Designing a minibinder for a Pseudoalteromonas DUF4180 protein

The starting design is a 93-residue minibinder that lays its second helix across the C-terminal region of a DUF4180 domain-containing protein from Pseudoalteromonas, with its third helix alongside. Every structure here is predicted, and every verdict on binding is drawn from those models rather than measured.

Target: MHQSFPLIICAQQELDYLKDESDLESFLFNLDENQKNQVILIAKNGQHFDLNNNQLAPLSDTDLAKRVTQHLTQEGICCLSKVTRLTTQQAFSLLES

Starting binder: NLPPDSPEVREAAAEAERALEELAELLAELEGDPDEDEILQLKVNQMVVIRRAQKRIASLGYPAALRDRVARLREREAEFDERYEELKRRMAQ

Co-folded model of the target and the binder:
Amino acid sequence: MHQSFPLIICAQQELDYLKDESDLESFLFNLDENQKNQVILIAKNGQHFDLNNNQLAPLSDTDLAKRVTQHLTQEGICCLSKVTRLTTQQAFSLLES
Amino acid sequence: NLPPDSPEVREAAAEAERALEELAELLAELEGDPDEDEILQLKVNQMVVIRRAQKRIASLGYPAALRDRVARLREREAEFDERYEELKRRMAQ
């Protein structure tokens, strides 16, 4: 993999923050090959790519916000659903805090 | 519960006080007639500030000594969100 950590990973409608390779391996552990083919990785520069390092079309700011706020809501922080758009930089800021 | 005079509790209390000051500054910027993108960035900044302070307090098990700070953080969040939603309504017109 040519991109450096940290990364955001999306699979299906789920999102996670990957600090290092160990986090990536843990996320992928239970995915089958078809699910792995649908993984989207997002670098801090906004590049979206798959597990084979092929460039992908970026998620919309709306889709990114939906996934990030859903992830953060699981941590019990209220009122996150009031954000409807996020840039990549804003998403990393929230997930890193 | 950690004792109220422990270094961990005192440090978390100081961090919460700085967060409360920062939230007041963000509310003031929100009241300064920002455009739609500025409103969104201010909301993101507000969430980062609150999340950082609440995670620190949560890491200590929500000591009773910090209960007042948690309540004040929630009050500042509500004040900000009321203004934030008002501005969003105006821009939708």

On helix 2, binder L40, V44, M47 and V48 cover a patch that includes target V83, Q90 and L94. Binder D37 forms a salt bridge with target R85, and binder R51 forms one with target E75. Helix 3 meets target C79 and K82. Each swap alters the binder, and each mutant is compared with the parent sequence, the best design up to that point.

Q: What happens with Y62W and D68P?

A: The pair is predicted to boost binding and joins the parent sequence. Neither original residue steadily touches the target. The larger W62, in a loop, just grazes target I77, while P68 in helix 3 makes no contact. Binder L40 gains target V83 and binder M47 loses target L80, but these small shifts do not clearly explain the gain.

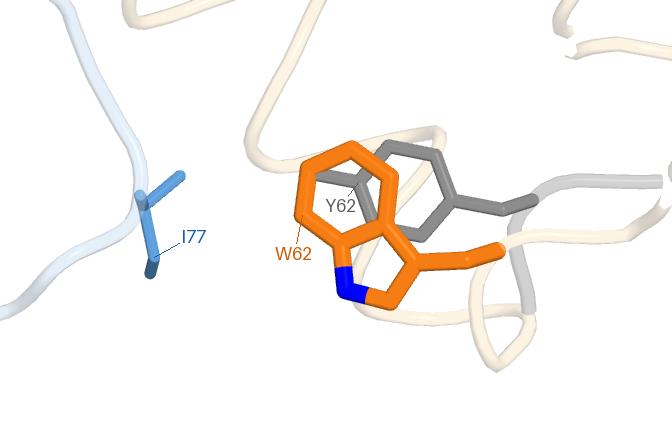
Y62W near target I77, with the old side chain gray, the new one orange and target residues blue. Only one of the repeated predictions is pictured each time, with dashes for its possible hydrogen bonds; the text goes by what most predictions agree on, which may be fewer bonds.

Q: How about Q54Y with V70I?

A: Predicted binding is essentially unchanged, so the parent stays. On helix 2, Q54 rests against target I77 and C78, whereas tyrosine keeps only C78. Position 70 on helix 3 touches the target in neither form. The extra bulk seems to buy nothing.

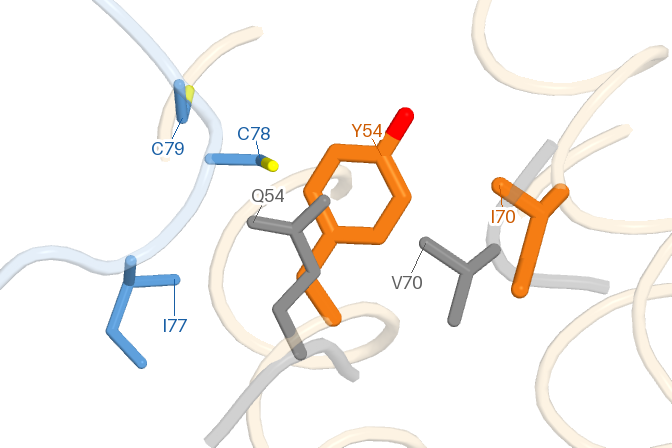
Q54Y and V70I with target I77, C78 and C79.

Q: What do L40M, Q54M and E77S do together?

A: They are predicted to diminish binding and are dropped. Binder L40 lies against target V83, R85 and Q90, but methionine retains only V83. M54 lets go of target I77 and C78, and the short serine on helix 3 no longer reaches target C79. Any of these losses could contribute.

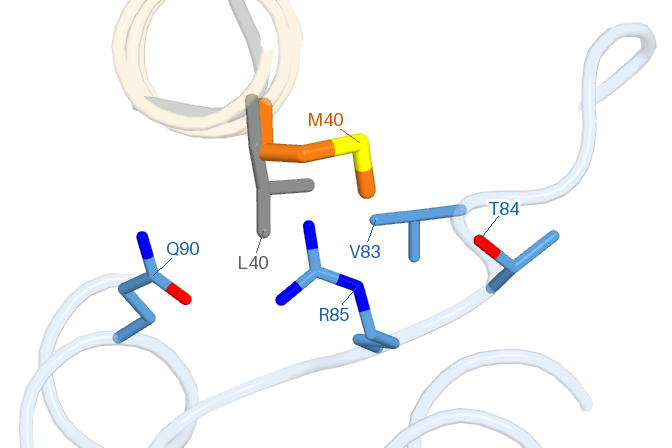
L40M with target V83, T84, R85 and Q90.

Q: Suppose we make V44T, V48L and I50Y, all on helix 2?

A: This mutant is predicted to diminish binding sharply and is discarded. No reliable bound arrangement emerges, so we can only reason from the parent. There, V44 and V48 both touch target L94, and I50 touches target C79. A hydroxyl at 44 may suit that greasy surface poorly, and the larger side chains may crowd it.

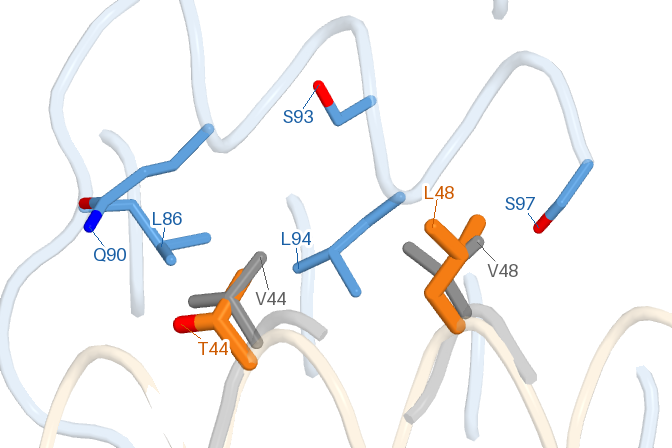
V48L and V44T with target L86, Q90, S93, L94 and S97.

Q: And E36Q, L40I and E85P?

A: We predict greatly diminished binding and keep the parent. Neutral Q36 gives up the glutamate's salt bridge to target R85, and I40 only skims target V83 and R85, which leucine covers well. Proline at binder position 85 loses a faint contact with target K82 and may also distort helix 3.

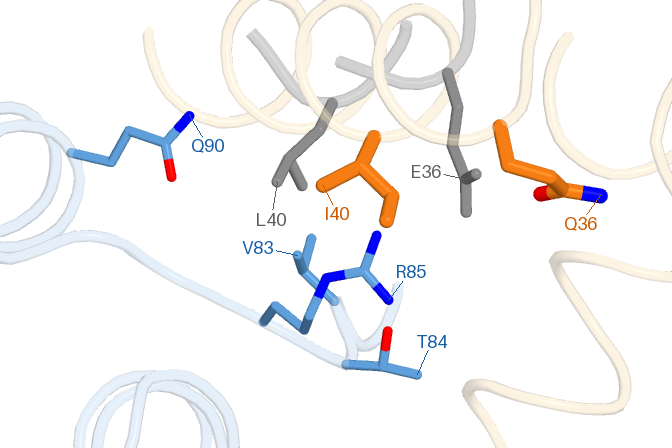
L40I and E36Q with target V83, T84, R85 and Q90.

Q: What follows from R51Y with E77V?

A: Predicted binding diminishes steeply, and neither swap is kept. The model cannot place this mutant with confidence. In the parent, R51 pairs with target E75, leans on L72 and C78, and hydrogen-bonds to the backbone of L94 and S97. Tyrosine lacks that charge and hydrogen-bonding capacity, a likely cost, though binder E77's contact with target C79 is also at stake.

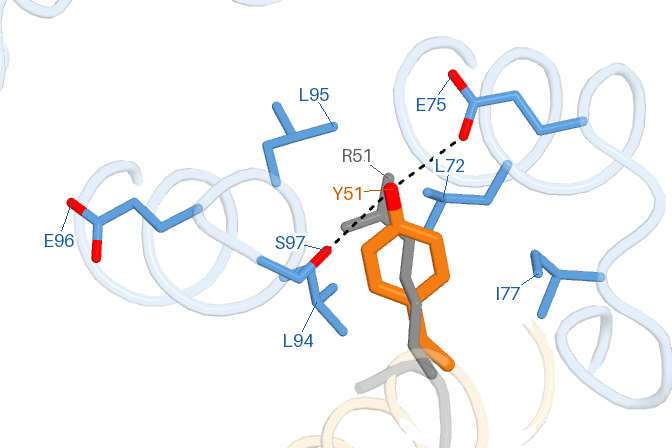
R51Y with target L72, E75, I77 and L94 through S97.

Q: How do L40Q, R51Q and E85M fare?

A: Together they are predicted to diminish binding, so the parent stands. Q40 trades leucine's packing for hydrogen bonds to target Q90 and the R85 backbone. Q51 still bonds to target S97 and the L94 backbone, but loses the E75 salt bridge. Binder M85 settles against target K82. The new contacts apparently cannot make up for the lost packing and charge.

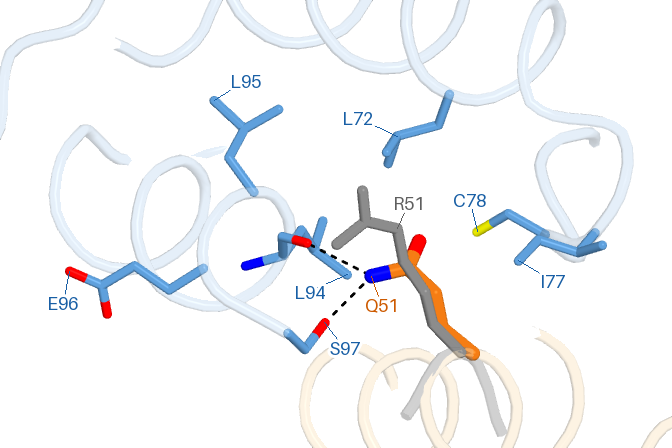
R51Q with target L72, I77, C78 and L94 through S97.

Q: What about V48A with Q54M?

A: These swaps are predicted to boost binding, and both enter the parent sequence. Alanine only brushes target S93, L94 and S97, where valine sits firmly, and M54 keeps glutamine's contacts with target I77 and C78. Binder K43 and D81 gain hydrogen bonds to target S81. Perhaps the smaller residue lets the helices reseat. Q54M also appeared in a rejected mutant, so its effect may depend on its partners.

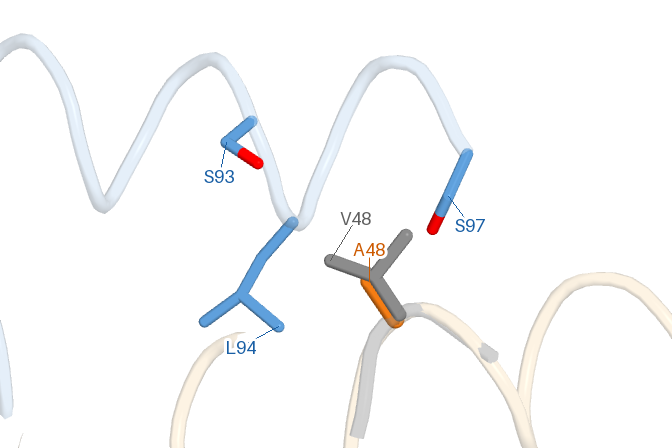
V48A with target S93, L94 and S97.

Q: Now what of I39A, R69I and E79G?

A: A boost in binding is predicted, and all three are carried forward. Position 39 is on helix 2 and the others are on helix 3. None steadily touches the target before or after, so contacts do not explain the result.

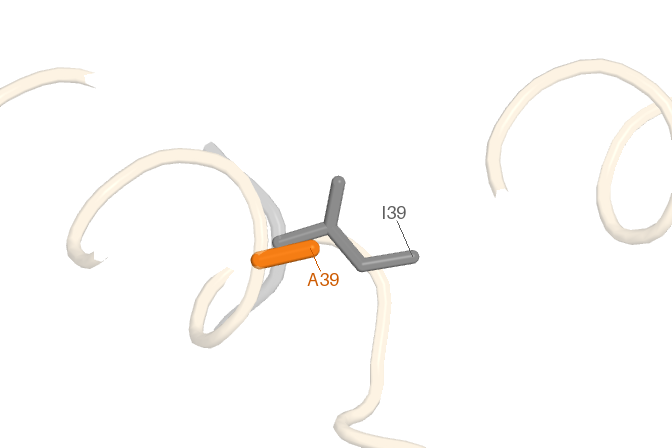
I39A, with no target residue near enough to draw.

Q: Where do M54F and K55R lead?

A: Binding is predicted to hold about level, and the parent is retained. F54 covers target I77 and C78 as methionine does. R55 keeps lysine's contact with I77, adding a salt bridge to target E75 and a hydrogen bond to the S97 backbone. Extra contacts need not improve a prediction, perhaps because binder R51 already engages both partners.

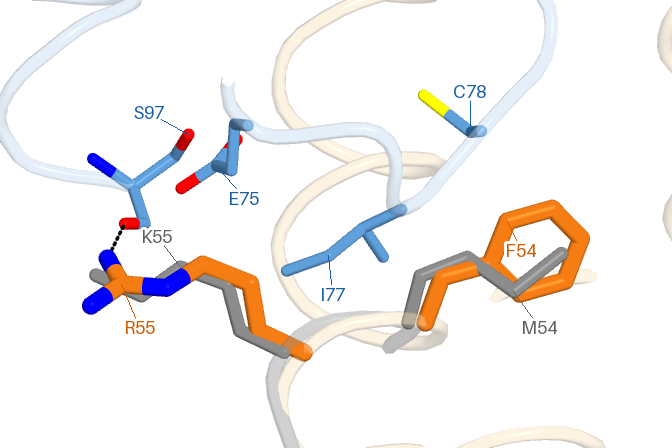
K55R and M54F with target E75, I77, C78 and S97.

Q: Suppose we combine I50L, R51Y and R74F?

A: The combination is predicted to diminish binding severely and is set aside. Y51 rests on target L72 and I77 but has neither arginine's salt bridge nor its backbone hydrogen bonds. On helix 3, F74 cannot replace R74's bond to the target I77 backbone, and L50 loses a light touch on target C78. The missing polar bonds are the likeliest cause.

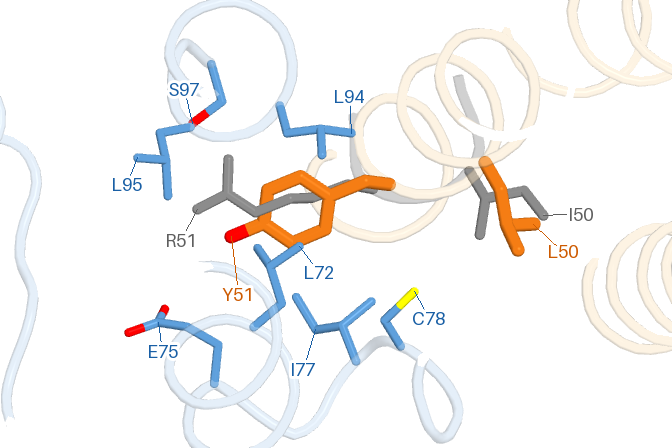
R51Y and I50L with target L72, E75, I77, C78, L94, L95 and S97.

Q: What is the effect of K55T and D81S?

A: Predicted binding hardly moves, so we stay with the parent. Threonine has only a glancing contact with target I77, where lysine lies against it. The binder's new serine on helix 3 preserves aspartate's hydrogen bond to target S81, suggesting that this bond does not need a charge.

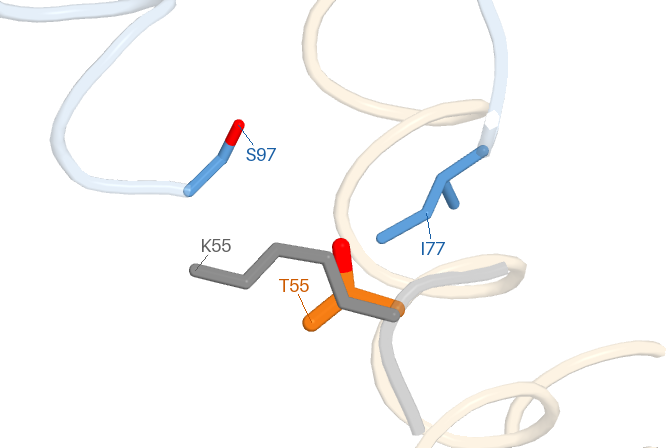
K55T with target I77 and S97.

Q: And if we make L40Y with D81T?

A: Binding is predicted to diminish a great deal, and both swaps are dropped. No trustworthy complex is found. Tyrosine may be too bulky for leucine's place against target V83 and R85. Threonine could in principle bond to target S81 as serine does, but its branching might interfere.

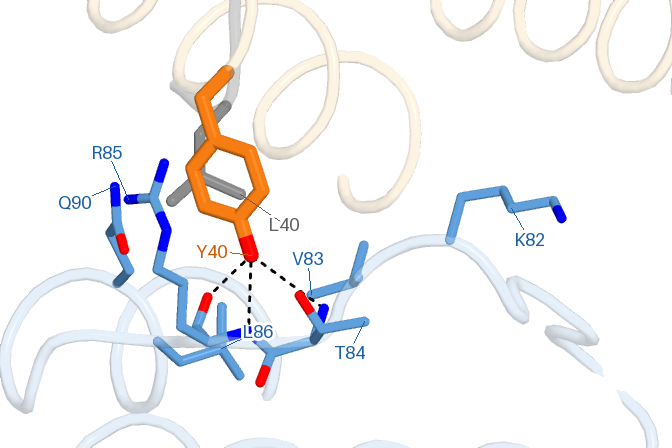
L40Y with target K82 through L86 and Q90.

Q: How does V44H with R74V turn out?

A: This pair is predicted to diminish binding heavily, leaving the parent in place. Its position on the target is uncertain. Histidine is larger and more polar than the valine nestled against target Q90 and L94, and a valine side chain at 74 cannot bond to the target I77 backbone. Either could be responsible.

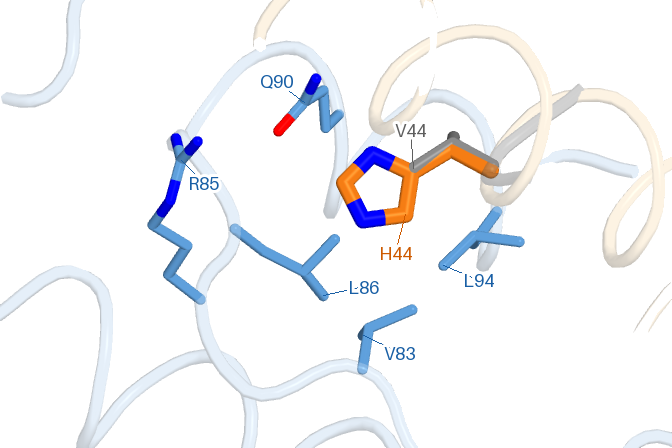
V44H laid onto the parent's pose, with target V83, R85, L86, Q90 and L94.

Q: What comes of R51I and E85K?

A: The prediction is diminished binding, and the mutant is not kept. I51 fits against target L72, C78, L94 and S97 but offers none of arginine's polar bonds, so packing alone seems insufficient here. Binder K85 also loses glutamate's slight contact with target K82, whose charge it now shares.

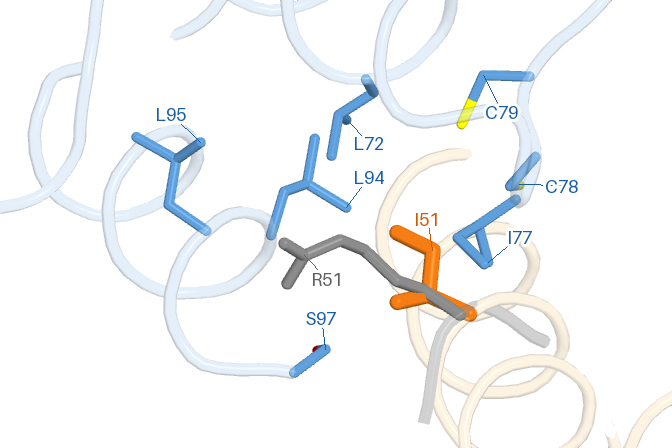
R51I with target L72, I77, C78, C79, L94, L95 and S97.

Q: What about M47L, A48V and M54F?

A: They are predicted to diminish binding, and the parent remains. L47 keeps target L94 but loses methionine's reach to C79. V48 restores firmer contact with target S93, L94 and S97, while F54 loosens on I77 and C78. Binder R51 and R74 lose bonds to the backbone of target L95 and I77, respectively. Valine may hold the helix away, though no mutant tests it alone.

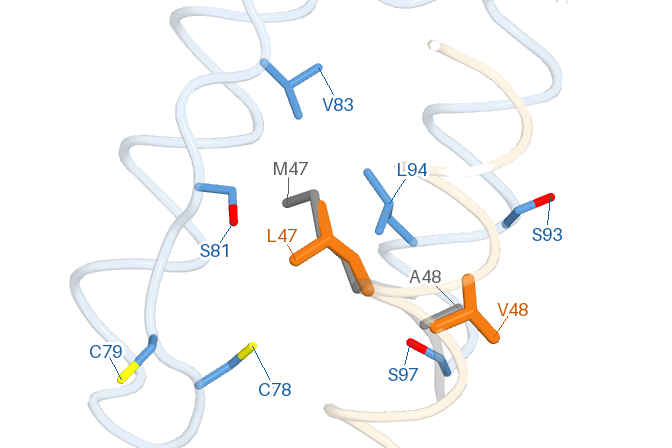
M47L and A48V with target C78, C79, S81, V83, S93, L94 and S97.

The best design carries I39A, V48A, Q54M, Y62W, D68P, R69I and E79G. It is predicted to boost binding greatly over the start, with a confidently modelled interface.

Final binder: NLPPDSPEVREAAAEAERALEELAELLAELEGDPDEDEALQLKVNQMAVIRRAMKRIASLGWPAALRPIVARLREREAGFDERYEELKRRMAQ

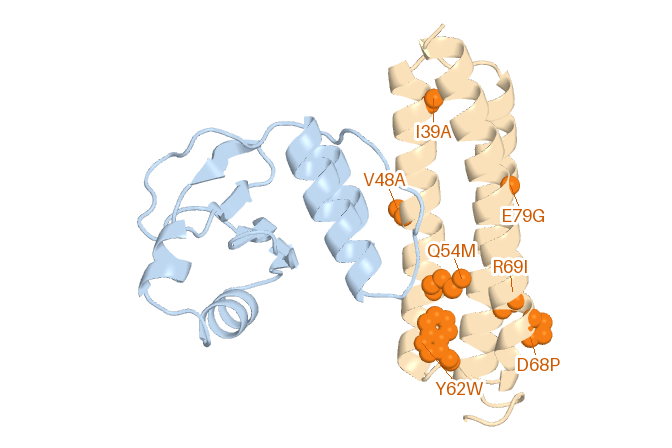
The final complex, with the target pale blue, the binder pale orange and side chains that differ from the start as orange spheres.

So what does this target want? Because swaps always come in groups, the lessons are inferences. The predictions favor arginine at binder position 51, pairing with target E75 and bonding to the backbone at L94, L95 and S97. They favor a closely fitted nonpolar face of binder L40, V44 and M47, with a small A48 and with M54 against target I77 and C78. Around that face, they favor acidic binder E36 and D37 opposite target R85, binder R74 reaching the I77 backbone, and a hydrogen-bonding side chain at binder 81. Positions 54 and 55 appear more forgiving. The predictions argue against neutral replacements for R51, bulky or polar residues at 40 and 44, nonpolar ones at 74, and proline at 85.